The binder covers a stretch of helical surface, an adjoining loop and some exposed strand residues on an antibiotic biosynthesis monooxygenase from Candidatus Aeolococcus gillhamiae. All structures and binding changes here are computed from modelled interfaces, and none is measured.

Target sequence: MAVAFLFEAEGADGSQYDEVMRGIGRAELDSDTPEGIISHIAGPTATGWRVVDVWESEEQAGRFYGSESFQKAASILPAMQQHSWQLHRLETYKAVRATGA

Starting antibody Fv: VH: EVQLQESGPSLVKPSQTLSLTCSVTGDSFTSGQWSWIRKFPGNKLEYMGYITRGGTTAYHPSLKSRISITRDTSKNQHYLQLSSVTTEDTATYYCANQNTEYWGEGTLVTVSA VL: DIVLTQSPATLSVTPGDSVSLSCRASQSVSIFLHWYQQKSHESPRLLIKYKFNRESGIPSRFSGSGSGTDFTLSINSVETEDFGMYFCQQSNSLLSTFGGGTKLEIK

Folding the sequences together gives this model.
């Protein structure tokens, strides 16, 4: 079943996030997406940075988060708090597919 | 390949400060977290704390008043200091990398009068 | 602190047997559960990361499974080199914790 992850990094900022995304080949929208990812949203908080990922399965999420490429790229970030939960329901409304339309 | 090596005294007297050095070699010295873990007699492992690439530390609550983890990036070393030791601090001390994929060989530190 | 409880404390088996080692968490740790092997006079060796993922070089007879609180390391057809200590570790919290270990020994 689909699973969501919340990551929060105190003191992190958008330039560090952008560097991580470049390091895993995702600097461009929709480029090189990991297998099984459904959604990725990211933005600043008052004190740091927040990411929410939604995956088709825990196994796919674990393969990505445990990968050498992700671990190496993410090593520039401060330590992260992390939470996850299984989704009871996932609905997607009109996506930002205007770049494809 | 990453290699970690602990160094420091193997015998420390009660009430003194235990000081250990972890020397890191290989091409991942710039990786994120560096951790100290200890293994007590009886095979109990305790995660003592870490320091990030940016210098942020986090420590086990029971050690917070006595522990300091620092680093010298120019030497590829990180350091553990544990003050006011007692015989309960006798353990094998390990350093490890970010995901605890690579561990040092460990060094036995005995706290005894 | 998230407490990890491993059982049994000791497991005596004959090479060729298949075994399951249990790790139970005091609260959910999601997928952030890892397994280590430690043989006498050696450092811990990572076996399974993120609940399911065998580390490179780990034989396929090792596998991980479980829920967010109950985890199992399975060893299918134990070999003589598999005897030693096994630890689980959670990295869900900022400070990681370890289980008390299971000793796998020859019968």
């Amino acid at each position: 079943m689909a699973v969501a992850f919340l990551f929060e990094a105190e003191g992190a900022d958008g330039s560090q996030y952008d560097e991580v995304m470049r390091g895993i080949g995702r600097a461009e929208l929709d480029s090189d997406t990991p297998e099984g990812i459904i959604s990725h949203i990211a933005g600043p908080t008052a004190t740091g940075w927040r990411v929410v990922d939604v995956w088709e399965s825990e196994e796919q999420a674990g393969r990505f988060y445990g990968s050498e490429s992700f671990q190496k790229a993410a090593s520039i970030l401060p330590a992260m708090q992390q939470h996850s939960w299984q989704l009871h329901r996932l609905e997607t409304y009109k996506a930002v597919r205007a770049t494809g339309a | 390949e990453v290699q970690l090596q602990e160094s420091g005294p193997s015998l420390v007297k009660p009430s003194q400060t235990l000081s250990l050095t972890c020397s890191v070699t290989g091409d991942s010295f710039t990786s994120g977290q560096w951790s100290w873990i200890r293994k007590f007699p009886g095979n109990k492992l305790e995660y003592m704390g870490y320091i990030t690439r940016g210098g942020t530390t986090a420590y086990h609550p029971s050690l917070k008043s006595r522990i300091s983890i620092t680093r010298d990036t120019s030497k590829n070393q990180h350091y553990l200091q544990l003050s006011s030791v007692t015989t309960e601090d006798t353990a094998t001390y390990y350093c490890a990398n970010q995901n605890t994929e690579y561990w040092g060989e460990g060094t036995l530190v005995t706290v005894s009068a | 602190d998230i407490v990890l409880t491993q059982s049994p404390a000791t497991l005596s088996v004959t090479p060729g047997d298949s075994v399951s080692l249990s790790c139970r968490a005091s609260q959910s740790v999601s997928i952030f559960l890892h397994w280590y092997q430690q043989k006498s006079h050696e450092s811990p060796r990572l076996l399974i990361k993120y609940k399911f993922n065998r580390e490179s070089g780990i034989p396929s007879r090792f596998s991980g499974s479980g829920s967010g609180t109950d985890f199992t390391l399975s060893i299918n057809s134990v070999e003589t080199e598999d005897f030693g200590m096994y630890f689980c570790q959670q990295s869900n919290s900022l400070l990681s914790t370890f289980g008390g270990g299971t000793k796998l020994e020859i019968k």

Numbering runs sequentially along each chain. Residues marked heavy or light belong to the binder, and all others to the target. At the outset, the light chain lies against Phe5, Gln82 and the helical surface around Glu58, while the heavy chain meets Gln71, Ser75, Ile76 and Ala79. Each mutant is made from the running best and compared with it.

In what direction, if any, would heavy Arg53→Gln move binding to the target? Prediction: it stays about where it is. In CDR-H2, arginine rests against Ile76, whereas the shorter, uncharged glutamine only grazes Ser75 and Ile76. That packing seems to count for little here, and the starting design remains the running best.

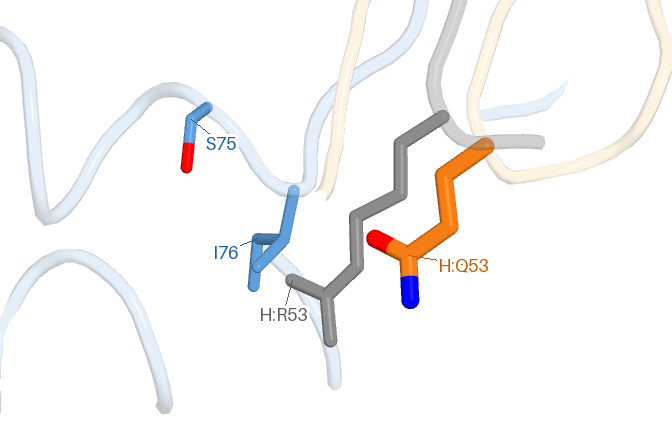
Heavy Arg53→Gln, with the old side chain gray, the new one orange and the target's Ser75 and Ile76 blue. The close-ups each come from a single predicted structure, whose polar contacts are dashed; a bond that most other predictions lack is treated as absent in the text.

How would you rate heavy Thr52→Asn? Prediction: beneficial, most likely. This CDR-H2 threonine has no lasting contact, and asparagine just brushes Leu77 and Pro78. Heavy Arg53 gains packing on Ser75, while heavy Tyr50 leaves Ala79 and light Leu94 leaves Met80 and Gln81. These mixed changes do not clearly explain the gain. The mutant becomes the running best.

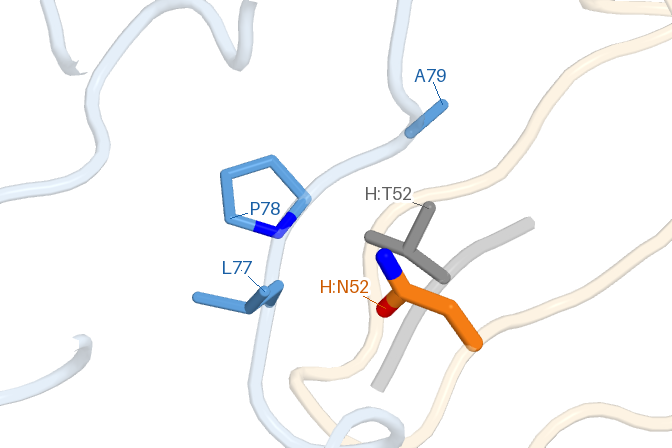
Heavy Thr52→Asn beside the target's Leu77, Pro78 and Ala79.

Does heavy Thr56→Tyr impair binding? Prediction: no, it improves binding. Where threonine makes no steady contact from CDR-H2, tyrosine hydrogen-bonds to Gln16 and packs against Ile76, Leu77 and Pro78. Heavy Arg53 and heavy Gly54 also gain hydrogen bonds to the backbone of Lys72 and Ser75 respectively, though heavy Phe29 comes off Lys72. A broad ring with a polar tip appears to suit this nonpolar patch bordered by glutamine. The running best now carries both heavy Asn52 and heavy Tyr56.

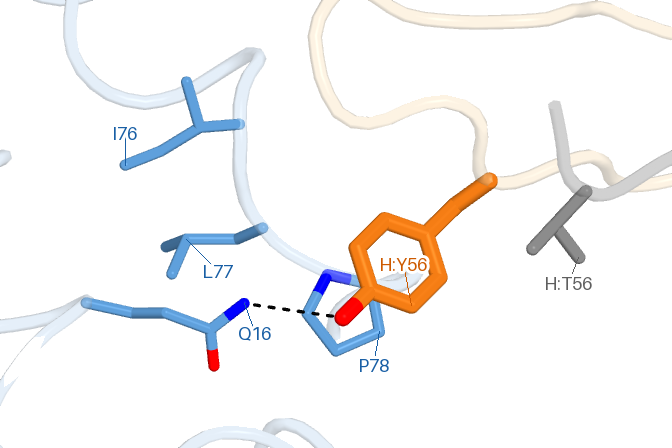
Heavy Thr56→Tyr with the target's Gln16, Ile76, Leu77 and Pro78.

Which way, if at all, does heavy Tyr56→Leu shift binding? Prediction: downward. Leucine keeps neither the Gln16 hydrogen bond nor the ring's packing, and heavy Asn52 and heavy Gly54 lose their bonds to Ser75. Being hydrophobic is apparently not enough, so tyrosine stays.

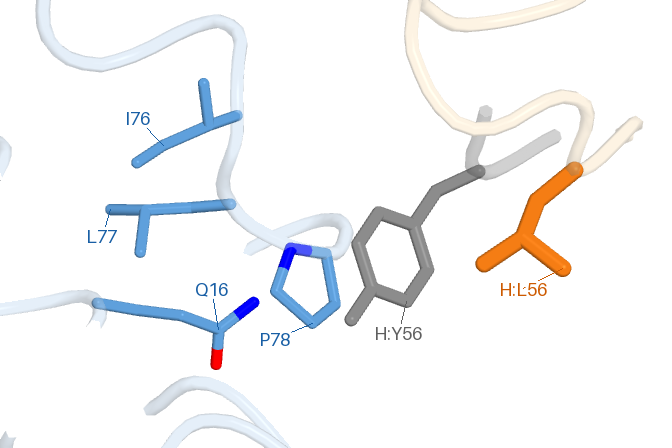
Heavy Tyr56→Leu with the target's Gln16, Ile76, Leu77 and Pro78.

How does light Asn53→Val rate as a modification? Prediction: neutral, most likely. Asparagine in CDR-L2 leans on Arg63, and valine does the same while also touching Gly62. The amide seems dispensable, but the extra packing brings no clear return, so the mutation is not kept.

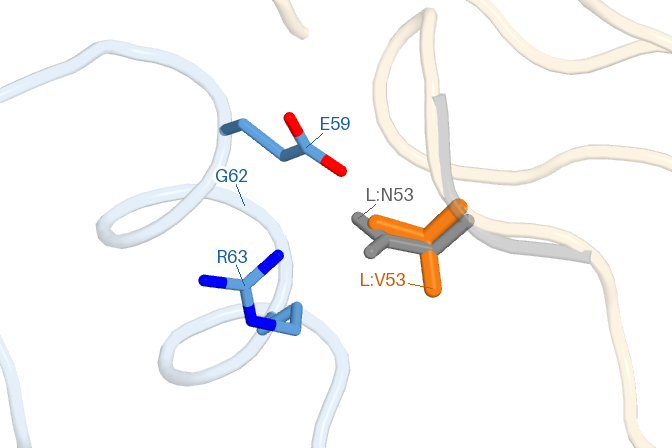
Light Asn53→Val near the target's Glu59, Gly62 and Arg63.

Is binding impaired by heavy Asn99→Gly? Prediction: no, it is left essentially intact. Removing this CDR-H3 side chain removes its packing on Gln71, and light Asn53 slips off Arg63. Neither contact appears to bear much load. The running best is unchanged.

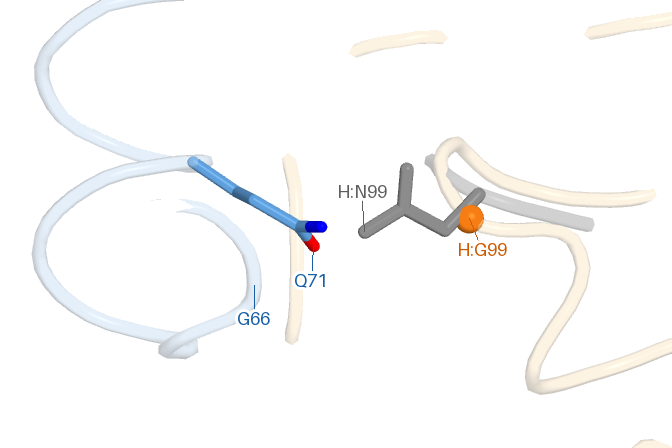
Heavy Asn99→Gly near the target's Gly66 and Gln71.

Where would light Asn92→His take binding? Prediction: nowhere in particular. Both residues bond to Gln82 through their own CDR-L3 backbone, an interaction that needs no specific side chain. Histidine adds a hydrogen bond to the backbone of Gln82 without evident benefit, and asparagine is retained.

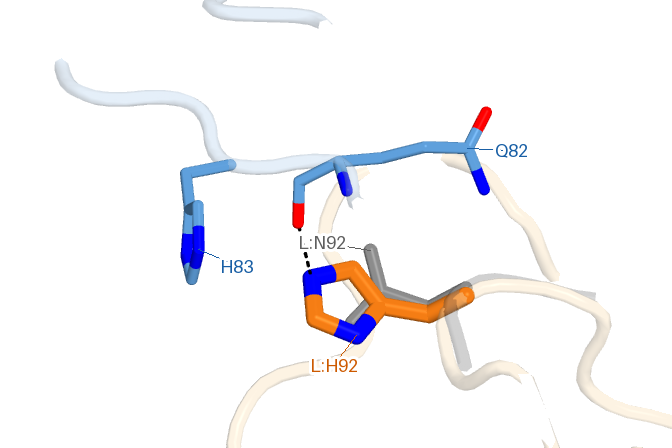
Light Asn92→His beside the target's Gln82 and His83.

What rating would you give light Phe52→Tyr? Prediction: probably neutral. Either ring lies against Glu58 and Glu59 from CDR-L2, and tyrosine adds a hydrogen bond to Glu58. That bond may merely replace one the glutamate would make with water. Phenylalanine stays.

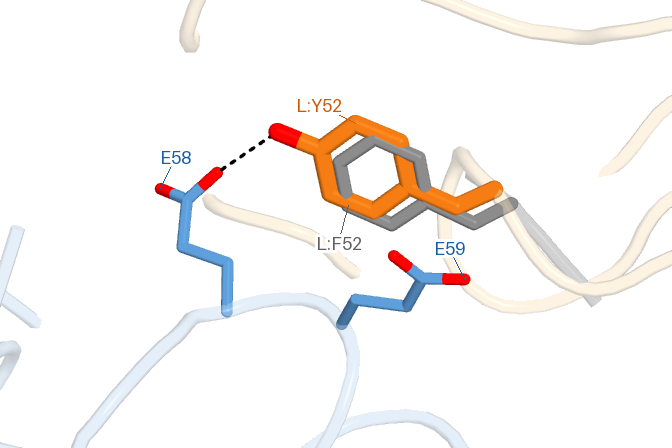
Light Phe52→Tyr against the target's Glu58 and Glu59.

Does light Ser30→Leu impair binding? Prediction: yes, binding weakens. This CDR-L1 serine hydrogen-bonds to Ser84, while leucine can only pack against His83 and Ser84. Elsewhere, light Asn53 gains a bond to the backbone of Gly62, and heavy Asn99 leaves Gln71. A small polar partner seems to serve Ser84 better than nonpolar bulk, and serine is kept.

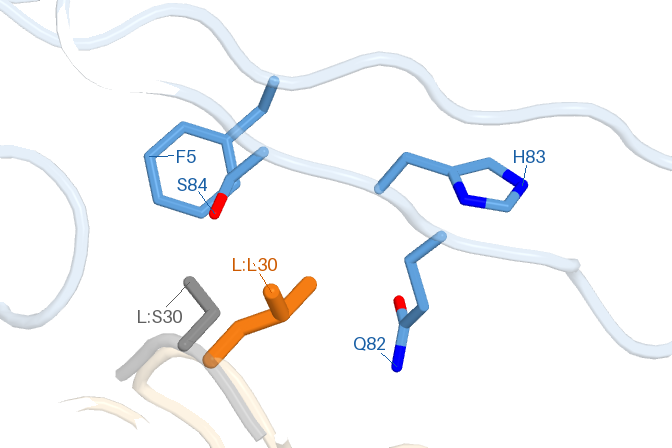
Light Ser30→Leu with the target's Phe5, Gln82, His83 and Ser84.

In what direction, if any, would heavy Gln98→Ser move binding? Prediction: it holds roughly steady. Glutamine in CDR-H3 only skims Gln71 and Ser75, so there is probably little to lose when serine falls out of reach. Light Asn53 again picks up a bond to the backbone of Gly62. The running best stands.

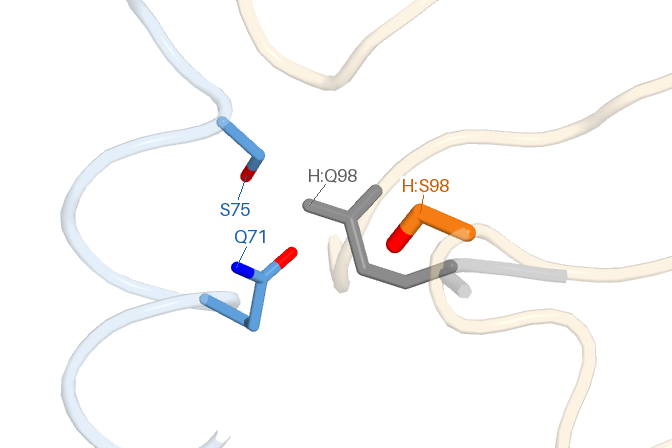
Heavy Gln98→Ser near the target's Gln71 and Ser75.

How would you judge light Asn53→Ile? Prediction: neutral, in all likelihood. Isoleucine rests on Arg63 just as asparagine does. Together with valine, this suggests a position that accepts polar and nonpolar side chains alike. Asparagine remains.

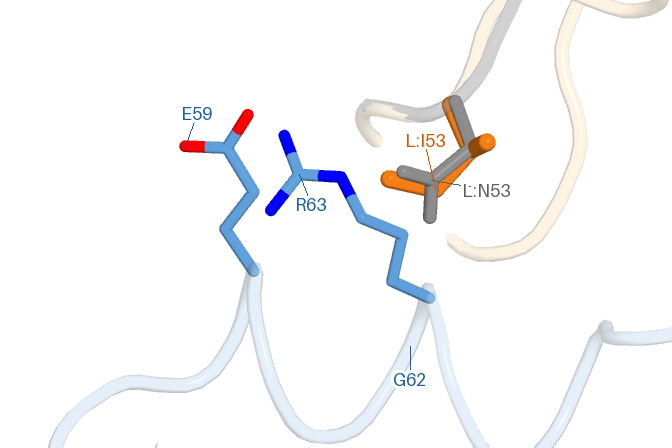
Light Asn53→Ile near the target's Glu59, Gly62 and Arg63.

Would heavy Tyr56→Val compromise binding? Prediction: yes, binding is impaired. Valine has no stable hold on Gln16 or the Ile76–Pro78 patch. Heavy Arg53 loses hydrogen bonds to the backbone of Lys72 and Ser75, and heavy Gly54 loses its bond to Ser75. As with leucine, the neighbours let go, which suggests that the ring helps seat the whole loop. Tyrosine is retained.

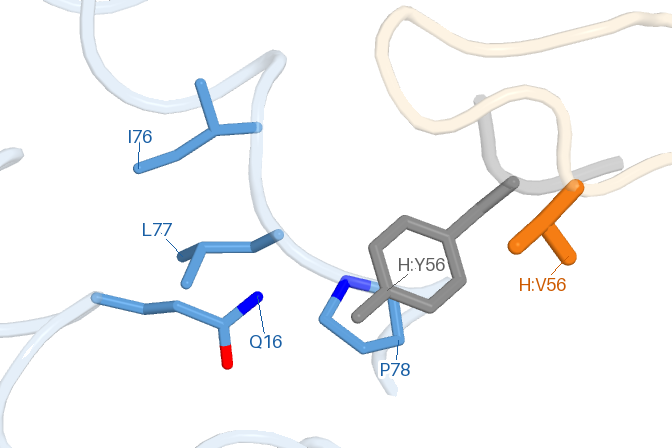
Heavy Tyr56→Val with the target's Gln16, Ile76, Leu77 and Pro78.

Which way, if any, does heavy Gly54→Asn send binding? Prediction: downward. Glycine bonds backbone to backbone with Ser75. Asparagine gives this up, instead packing on Ile76 and bonding to its backbone. Glycine's compactness and flexibility may be what lets CDR-H2 meet Ser75 so closely, and it stays in the running best.

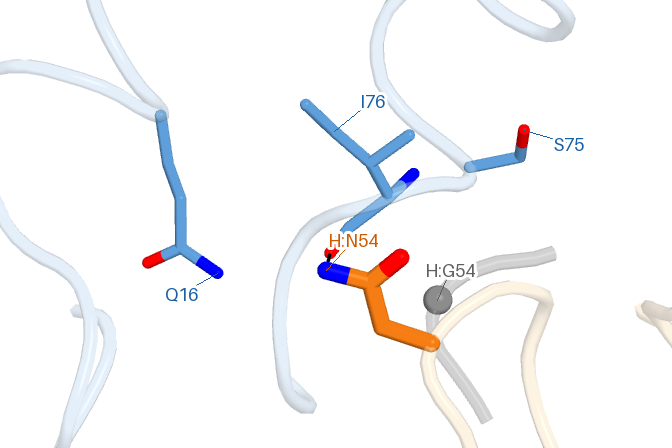
Heavy Gly54→Asn near the target's Gln16, Ser75 and Ile76.

How does heavy Tyr56→Arg rate? Prediction: very harmful, most likely. Of tyrosine's partners, arginine keeps only Pro78. Heavy Asn52 also loses its hold on Ser75, and heavy Arg53 its bond to Lys72. Length and hydrogen-bonding capacity do not seem to replace the ring, and a charge is probably ill suited to this nonpolar patch. The mutant is set aside.

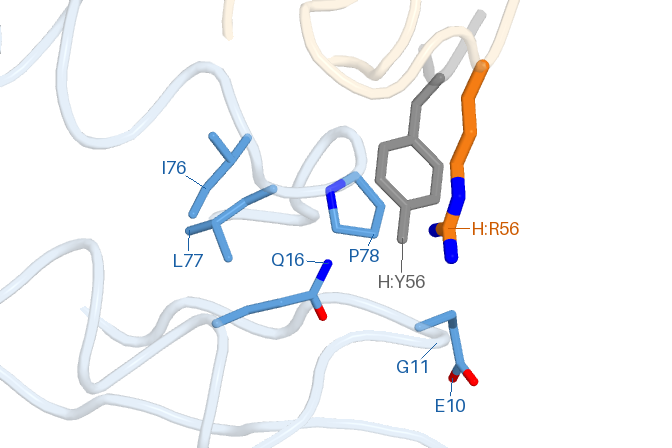
Heavy Tyr56→Arg with the target's Gln16, Ile76, Leu77 and Pro78.

Does light Lys51→Tyr impair binding? Prediction: yes, severely. Lysine in CDR-L2 forms a salt bridge with Glu58, whereas tyrosine makes only glancing contact with Glu58 and Glu59. The binder shifts on the target, picking up packing on Gly62, Gln71 and Ala79, but heavy Asn52 loses its bonds to Ser75 and Leu77. The charge pair may help fix the orientation of the whole Fv. Lysine stays.

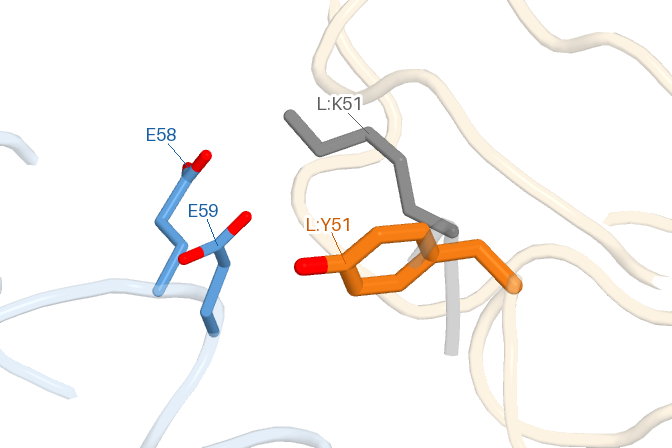
Light Lys51→Tyr facing the target's Glu58 and Glu59.

In what direction, if any, would light Phe32→Met move binding? Prediction: downward. Both side chains pack on Phe5 and Gln82 from CDR-L1, so the contacts alone do not explain the loss. A rigid aromatic ring may fit against Phe5 better than a flexible chain does. Phenylalanine is kept.

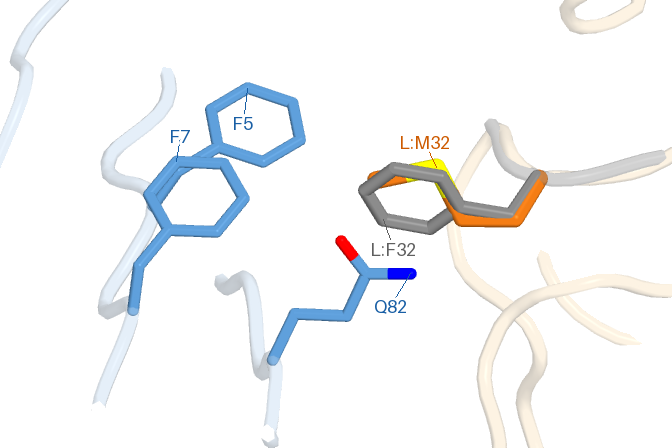
Light Phe32→Met with the target's Phe5, Phe7 and Gln82.

The overall best design carries heavy Thr52→Asn and heavy Thr56→Tyr. It is predicted to bind far better than the starting design, with a confidently modelled interface.

Final antibody Fv: VH: EVQLQESGPSLVKPSQTLSLTCSVTGDSFTSGQWSWIRKFPGNKLEYMGYINRGGYTAYHPSLKSRISITRDTSKNQHYLQLSSVTTEDTATYYCANQNTEYWGEGTLVTVSA VL: DIVLTQSPATLSVTPGDSVSLSCRASQSVSIFLHWYQQKSHESPRLLIKYKFNRESGIPSRFSGSGSGTDFTLSINSVETEDFGMYFCQQSNSLLSTFGGGTKLEIK

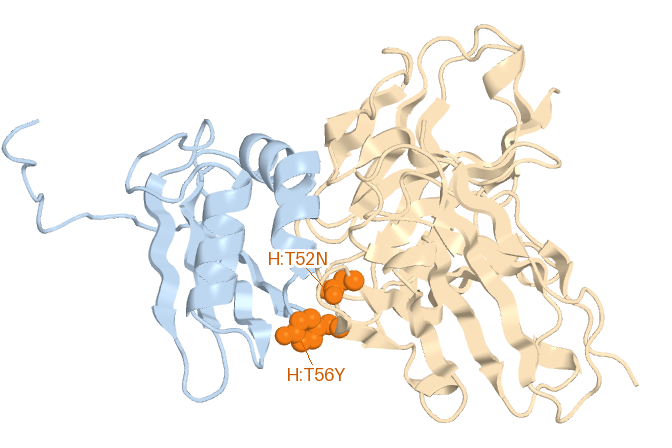
The final complex, with the target pale blue, the binder pale orange and the side chains that differ from the start as orange spheres.

So what does this target want from a binder? On the heavy chain, the predictions favor tyrosine at 56, covering Ile76–Pro78 and reaching Gln16. Beside it they favor asparagine at 52 and glycine at 54, which join heavy Arg53 in bonding to the target's backbone around Ser75. On the light chain, they favor a positive lysine at 51 opposite Glu58, an aromatic ring at 32 against Phe5, and a small hydrogen-bonding serine at 30 for Ser84. Light Ile31, light Lys49, light Tyr50 and light Ser91 also make contacts, but their importance is untested.

The substitutions tried at heavy 98 and 99 and light 52, 53 and 92 make little predicted difference, even when they add a contact. Above all, the predictions argue against arginine at heavy 56 and against trading away the salt bridge at light 51. They also disfavor leucine or valine at heavy 56, methionine at light 32, and added bulk at heavy 54 or light 30.